# Mutating a minibinder against a DUF7768 domain

The site on this target, a DUF7768 domain-containing protein from Bacillota, posed a problem of mixed chemistry. Nonpolar side chains lay among glutamates, an arginine and exposed loop backbone. Covering nonpolar surface is generally favorable, but taking water away from polar groups is costly unless they find new partners.

Target sequence: MPKRKNYRTMVYICSPFLGDEAGNIEKAKYYCRVAVDRGFMPVASHLLYPQFMDDLTEREVAMQMALVLMGKCEEVWVIGKTISAGMAIEIEQAEYWHKRIRYFDEQMKELIDD

Starting binder, 63 residues: MSFEDLSKENQIRFKEALDDLFGINIMFINPEIIGIKMPKKYFVEFAKRVIENLQEIIKEVEQ

Here is the predicted structure of the unmutated complex.
């Protein structure tokens, strides 16, 4: 099927949440802003679900829903050098699905090393 | 003693340890939940990180 004229590639933003939640949210907002500026459609489950779900007692369900959202994305963008366990789950699932995974530093510079 | 008595840095460390233990639960203990088996590299990385984070918290609590 042809892509719609105003189509944006959906990209899943894979970055830390639990720990320094306030700082991690501000960083994720920045990553999403950059993705929009570059013509992508960012999807950030850790900006959505914490607004109405408990980070600890509902984490399993939130992770399952996040993986559903990631499955709808064409690309997965992993930001930062430290991989949280939540990020590792997403990366492993993305590899299993053969998703395109791109790695960035926290300044959103893509890390290309073959 | 309560969680809020910890320094901000150690509150963060504890939550990061909880995140690492969640990853071990989902991929190692209960892999049927998402169907992902835990790579050795992640088990070692997460387990070491939990130990390091808890050790820092213990230093504060012992003071």
């Amino acid at each position: 099927m042809p892509k719609r004229k105003n189509y944006r590639t959906m990209v899943y933003i894979c970055s830390p949440f639990l720990g320094d939640e306030a700082g991690n949210i501000e960083k994720a907002k920045y990553y999403c802003r950059v993705a929009v500026d570059r013509g992508f459609m960012p999807v950030a489950s850790h900006l959505l679900y914490p607004q109405f779900m408990d980070d600890l007692t509902e984490r399993e369900v939130a992770m399952q829903m996040a993986l559903v959202l990631m499955g709808k994305c064409e690309e997965v963008w992993v930001i930062g050098k430290t991989i949280s366990a939540g990020m590792a789950i997403e990366i492993e699932q993305a590899e299993y699905w053969h998703k395109r995974i791109r790695y960035f530093d926290e300044q959103m510079k893509e890390l290309i090393d073959d | 003693m309560s969680f809020e008595d910890l320094s901000k840095e150690n509150q963060i460390r504890f939550k990061e340890a909880l995140d690492d233990l969640f990853g071990i639960n989902i991929m190692f203990i209960n892999p049927e939940i998402i169907g992902i088996k835990m790579p050795k590299k992640y088990f070692v990385e997460f387990a070491k990180r939990v130990i390091e984070n808890l050790q820092e918290i213990i230093k504060e609590v012992e003071q």

Every structure here was modeled, and each statement about binding is a prediction from a computed interface score, not a measurement.

The binder's first helix ran from the target loop around L18 toward target R59, E60 and I89. A connecting loop crossed target M63 and E92, and the second helix lay along target residues 83 to 92. Each design was made from, and compared with, the best so far, called the incumbent.

## M27K

Binder M27, in the first helix, rested against target I89. Lysine here was predicted to diminish binding, and the starting design stayed. The variant could not be placed reliably, but a charge would plausibly suit an isoleucine neighbor less well than methionine did.

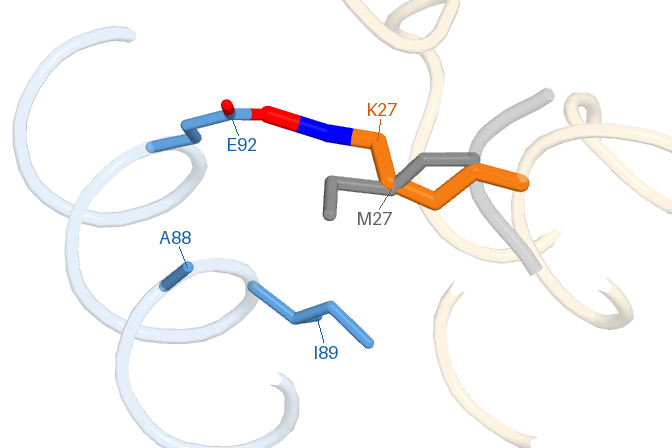
M27K near target A88, I89 and E92, with the old side chain gray, the new one orange and target residues blue. In every panel, a dashed line is a polar contact in that particular model; some don't hold up in repeat predictions, and the text doesn't count them.

## Q55E

Binder Q55, in the second helix, had no consistent contact with the target. With glutamate the design ranked about the same and was not kept. E55 also found no partner, which probably explains why the added charge mattered little.

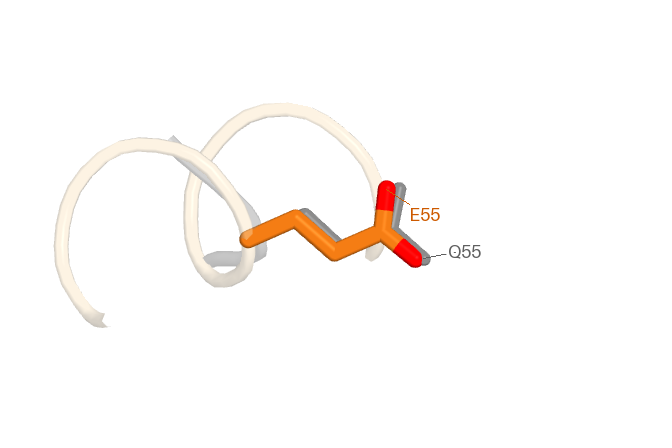
Q55E, with no target residue close enough to be drawn.

## E16Y and Y42Q

Binder E16, in the first helix, grazed target L18 and G19, while Y42, in the second, lay against target A88 and E92. The double mutant ranked far worse and was dropped. No dependable structure emerged. Losing the aromatic ring at 42 may have been costly, although the two effects could not be separated.

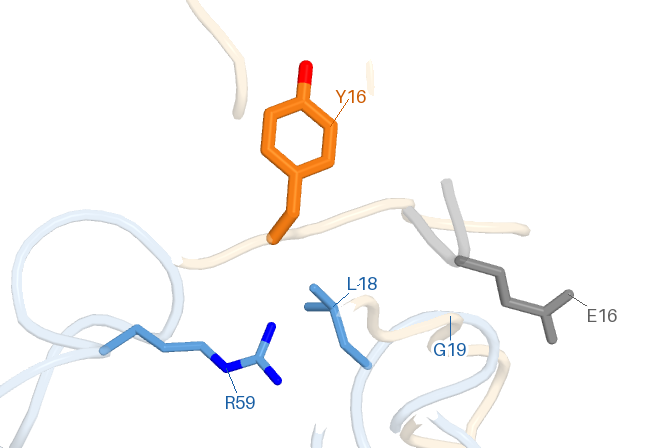
E16Y, laid onto the earlier design's pose, near target L18, G19 and R59.

## D19W and Y42H

Binder D19, in the first helix, touched target L18, formed a salt bridge with R59 and hydrogen-bonded to the backbone of A85 and G86. Binder Y42 covered target A88 and E92. The calculation strongly disfavored the pair, leaving the incumbent in place. The new binding mode was uncertain, but tryptophan cannot reproduce the interactions of a small carboxylate.

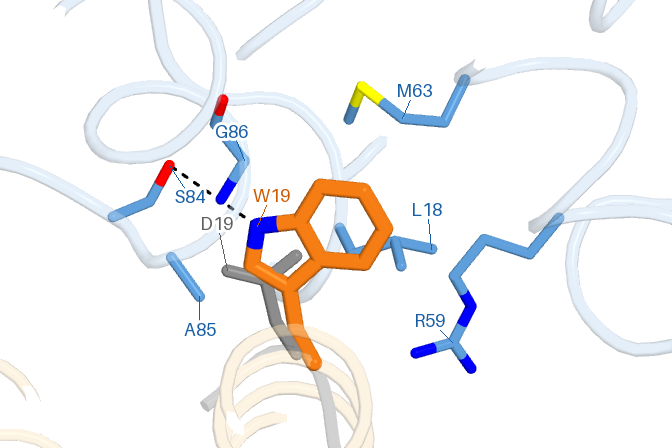
D19W among target L18, R59, M63, S84, A85 and G86.

## D19W and F22M

Here the change to salt-bridging D19 accompanied one at binder F22, a first-helix residue that contacted target R59, E60, M63 and I89. Predicted binding was weaker, and neither mutation was kept. Again the complex could not be modeled with confidence. Loss of the aspartate was a reasonable suspect in both D19W designs, though neither isolated it.

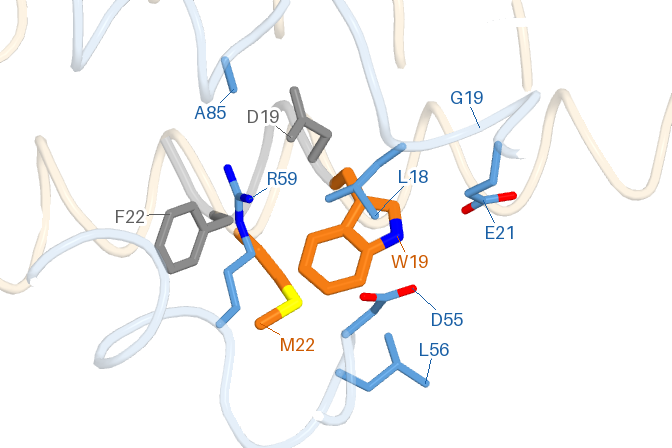
D19W and F22M, with nearby target residues including L18, R59 and A85.

## F22W and I26H

Binder F22 sat among target R59, E60, M63 and I89, and I26, a helical turn away, met target E60 and I89. The pair was predicted to boost binding, and this design became the incumbent.

W22 retained its predecessor's partners except M63, while H26 gave up I89 and hydrogen-bonded to E60. Elsewhere, binder Y42 gained target I83, binder K15 lost packing against target L18 and E21, and binder D19 lost its bond to target G86. The broader ring, the polar partner for glutamate, or both may have outweighed the losses.

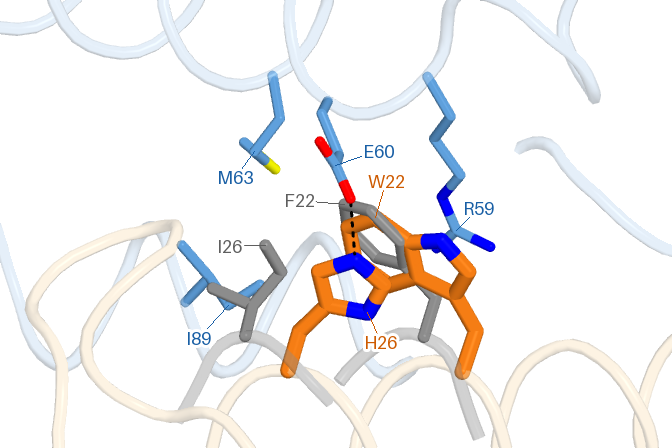
F22W and I26H beside target R59, E60, M63 and I89.

## E16V

Binder E16 made only glancing contact with target L18 and G19. Valine ranked better and was carried forward. It touched the same residues just as lightly, and binder W22 lost contact with target E60, so the contacts did not explain the gain. Removing a negative charge near the target's acidic D20 and E21 may have helped.

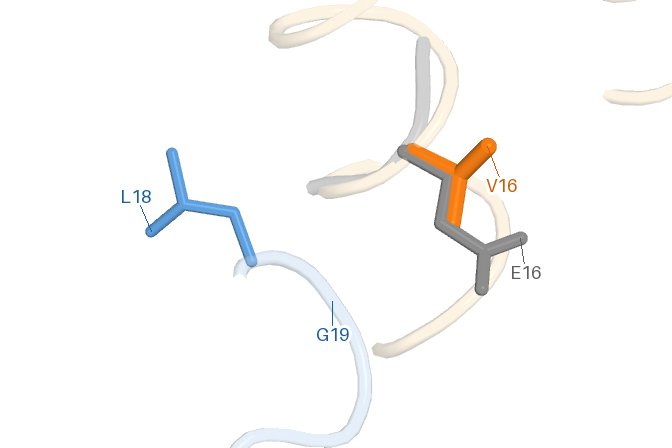
E16V next to target L18 and G19.

## H26L and E45G

Binder H26 hydrogen-bonded to target E60, and E45, in the second helix, brushed target I83. The design was far inferior by the score and was set aside. L26 still met E60 but lacked the hydrogen bond, and G45 had no lasting contact. New packing by binder W22 and F46 did not compensate. Either the lost bond or glycine's tendency to destabilize helices could have been responsible.

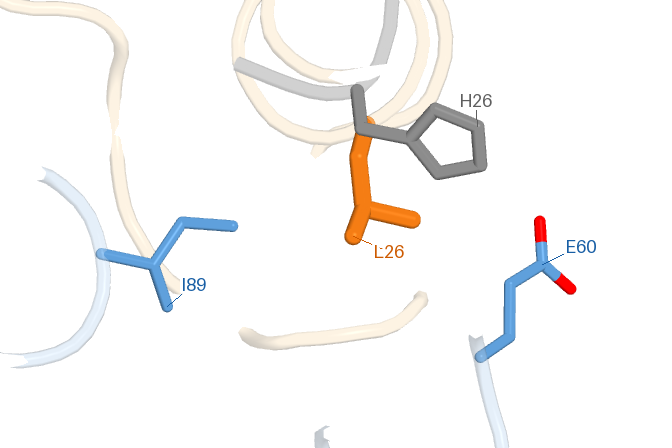
H26L near target E60 and I89.

## I36Y and P39R

In the incumbent's loop, I36 contacted target I89 and E92, and P39 leaned on target E92. Predicted binding was much weaker with these mutations, so the incumbent stood. R39 formed salt bridges with target E92 and E95, but Y36 shifted to target Q93. Binder I33 lost a backbone hydrogen bond to target Q64, and binder Y42 lost target I83. The new charge pairs apparently could not pay for a disturbed fit.

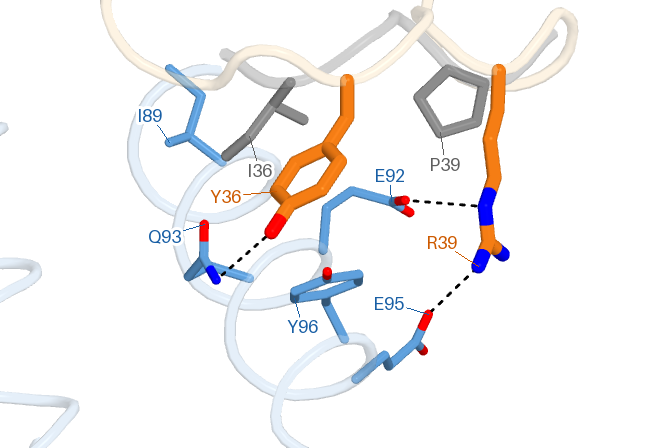
I36Y and P39R with target I89, E92, Q93, E95 and Y96.

## I36V and I57V

Binder I36 lay against target I89 and E92, whereas I57, in the second helix, had no regular target partner. The calculation favored shortening both to valine, making this the incumbent. V36 kept the same neighbors and V57 gained none, so the contacts offered no explanation, and neither mutation could be credited alone.

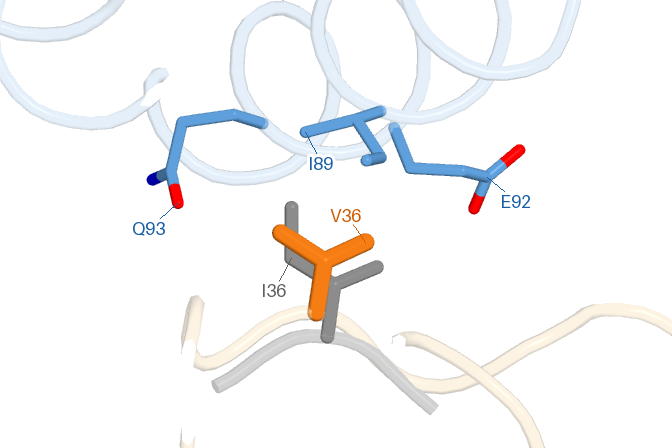
I36V beside target I89, E92 and Q93.

## W22Q

In this incumbent, binder W22 pressed against target R59, E60 and I89. Glutamine was predicted to diminish binding sharply, and tryptophan stayed. Q22 only skimmed R59, and binder V36 lost target I89. This single mutation suggested that a large ring at 22 supplied important packing and perhaps helped seat the loop.

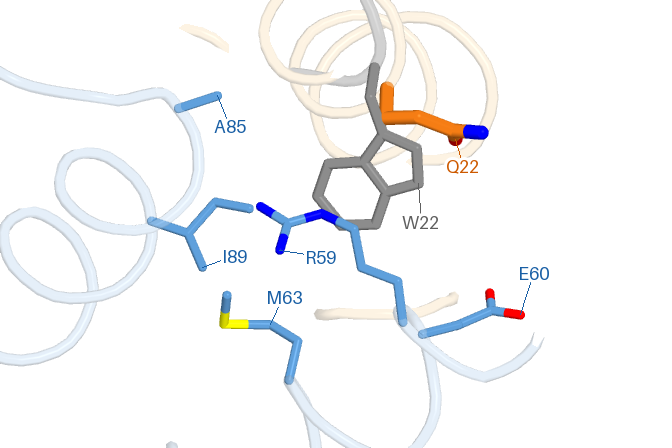
W22Q among target R59, E60, M63, A85 and I89.

## K37E and Y42Q

Binder loop residue K37 had no persistent contact, while Y42 spanned target I83, A88 and E92. The design ranked worse and was discarded. Q42 kept only A88, and E37 came lightly against target E92. Reduced packing, repulsion between glutamates, or both could account for the result.

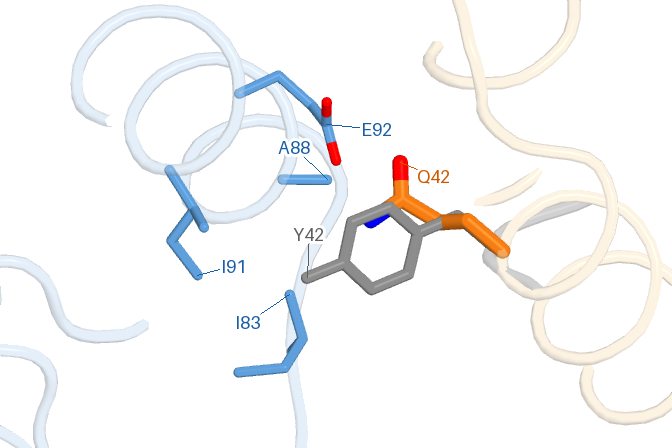
Y42Q near target I83, A88, I91 and E92.

## D19G and E45D

Binder D19 engaged target L18, R59 and the A85 backbone, while E45 just reached target I83. The calculation disfavored the pair, and the incumbent remained. G19 kept only faint contacts, with neither salt bridge nor hydrogen bond, and D45 had no stable partner. Those polar losses were a likely cause, though both new residues also favor helices less.

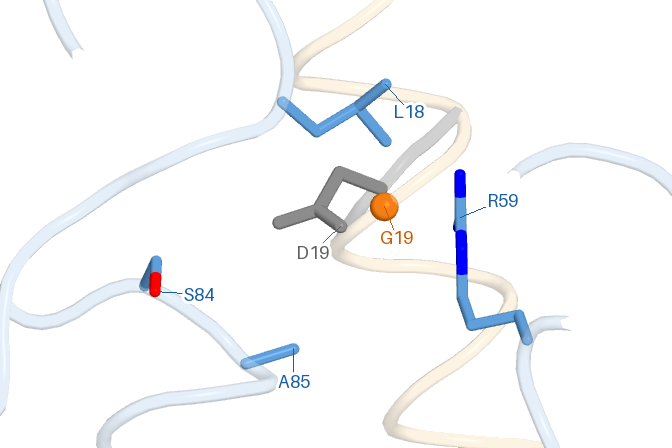
D19G with target L18, R59, S84 and A85.

## I12Y and F46W

Binder I12, in the first helix, covered target G19 and D20, and F46, in the second, covered target S84 and A85. Enlarging both ranked far worse, and neither change was retained. Y12 kept only G19, while W46 exchanged S84 for A88. The bulkier rings may have fitted poorly so close to the target's backbone.

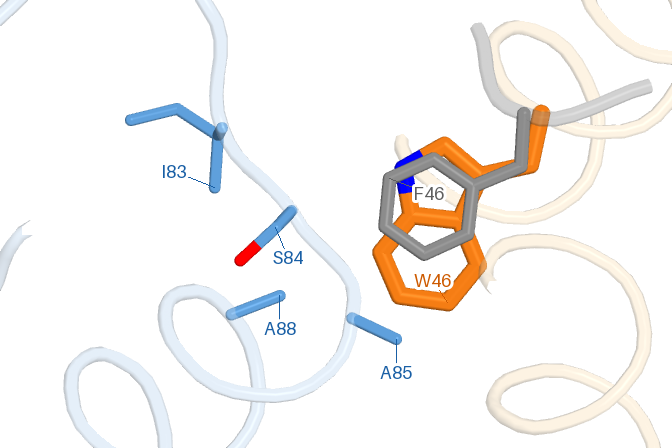
F46W beside target I83, S84, A85 and A88.

## I34V and M38L

In the binder loop, I34 contacted target M63, and M38 had no consistent partner. These conservative mutations were predicted to weaken binding greatly and were dropped. V34 still met M63 and added target I89, while L38 remained unengaged. The contacts did not account for so large a decline.

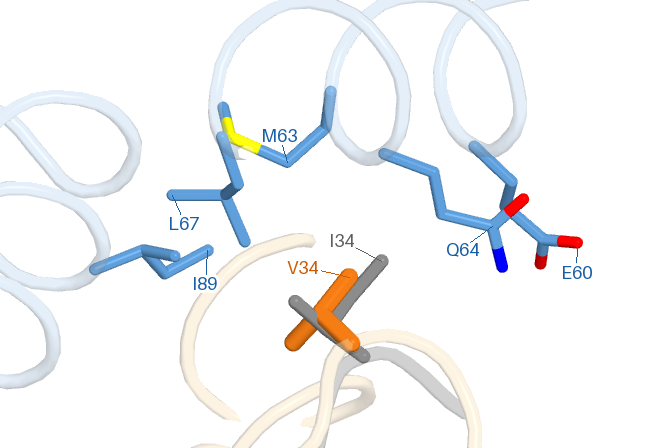
I34V near target E60, M63, Q64, L67 and I89.

## V16Y and Y42V

Binder V16 grazed target L18 and G19, and Y42 lay across target I83, A88 and E92. The design was inferior by the score, so the incumbent held. Y16 settled against G19, but binder I12 lost that target residue and binder D19 lost target L18. V42 scarcely reached A88 and E92. Crowding at 16 and lost coverage at 42 were both plausible causes.

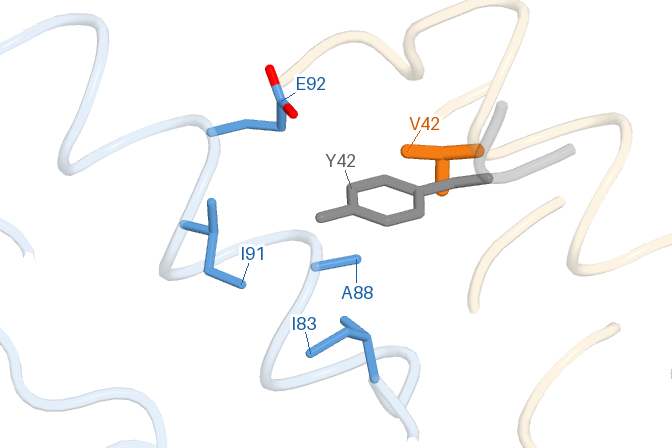
Y42V with target I83, A88, I91 and E92.

## I12N and G35S

Binder I12 rested on target G19 and D20, and loop residue G35 brushed target Q93. The calculation strongly disfavored the pair, which was not kept. N12 retained its neighbors, and S35 lightly touched target Q93 and Y96. The loop's contacts shifted, however: binder I33 lost its bond to target Q64, I34 moved from target M63 to I89 and Q93, and V36 lost target I89. Glycine may have permitted a loop shape that serine resisted, although I12N could also have contributed.

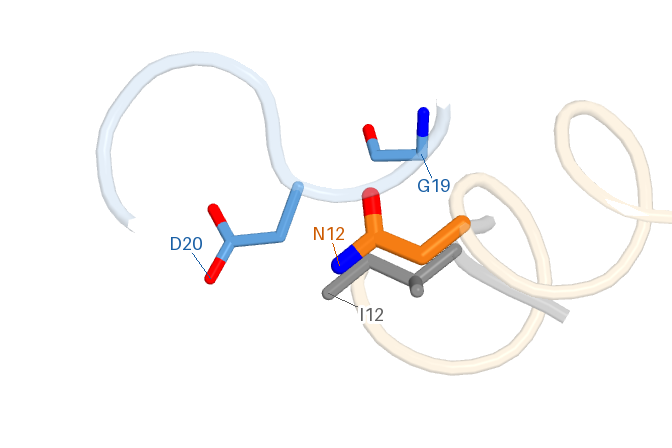
I12N next to target G19 and D20.

## The resulting design

The best design overall carried E16V, F22W, I26H, I36V and I57V. It ranked far better than the start, and its interface was predicted with confidence.

Final sequence: MSFEDLSKENQIRFKVALDDLWGINHMFINPEIIGVKMPKKYFVEFAKRVIENLQEVIKEVEQ

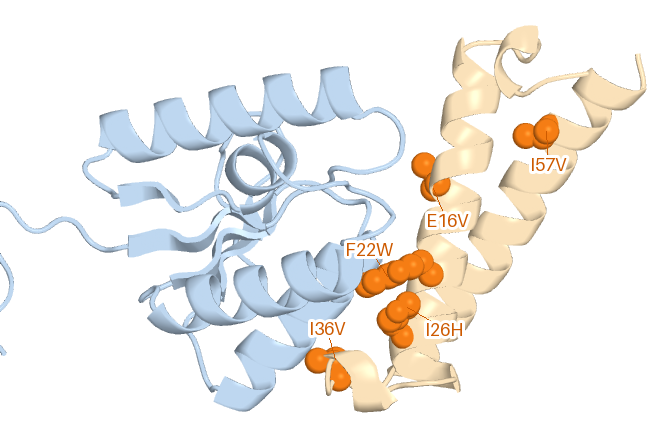
The whole final complex, with the target pale blue, the binder pale orange and side chains that differ from the start as orange spheres.

## What this target wants from a binder

The predictions favored a large aromatic side chain at binder position 22, against target R59, E60 and I89, flanked by polar partners: aspartate at 19 for target R59 and the A85 backbone, and histidine at 26 for target E60. Nearby, they preferred methionine to lysine at 27 and valine to glutamate at 16. Single mutations supported the choices at 16, 22 and 27, while the other preferences rested on paired changes.

In the second helix, the favored binder kept Y42 across target I83, A88 and E92, F46 over target S84 and A85, and R49 bonded to the target I83 backbone. It also kept I12 against the target's G19 and D20, and a largely nonpolar loop with I33, I34, G35, V36 and P39.

The calculations argued against shrinking the rings at 22 and 42, removing the polar bonds at 19 and 26, enlarging 12 and 46 together, or disturbing the loop's fit, even in exchange for new salt bridges.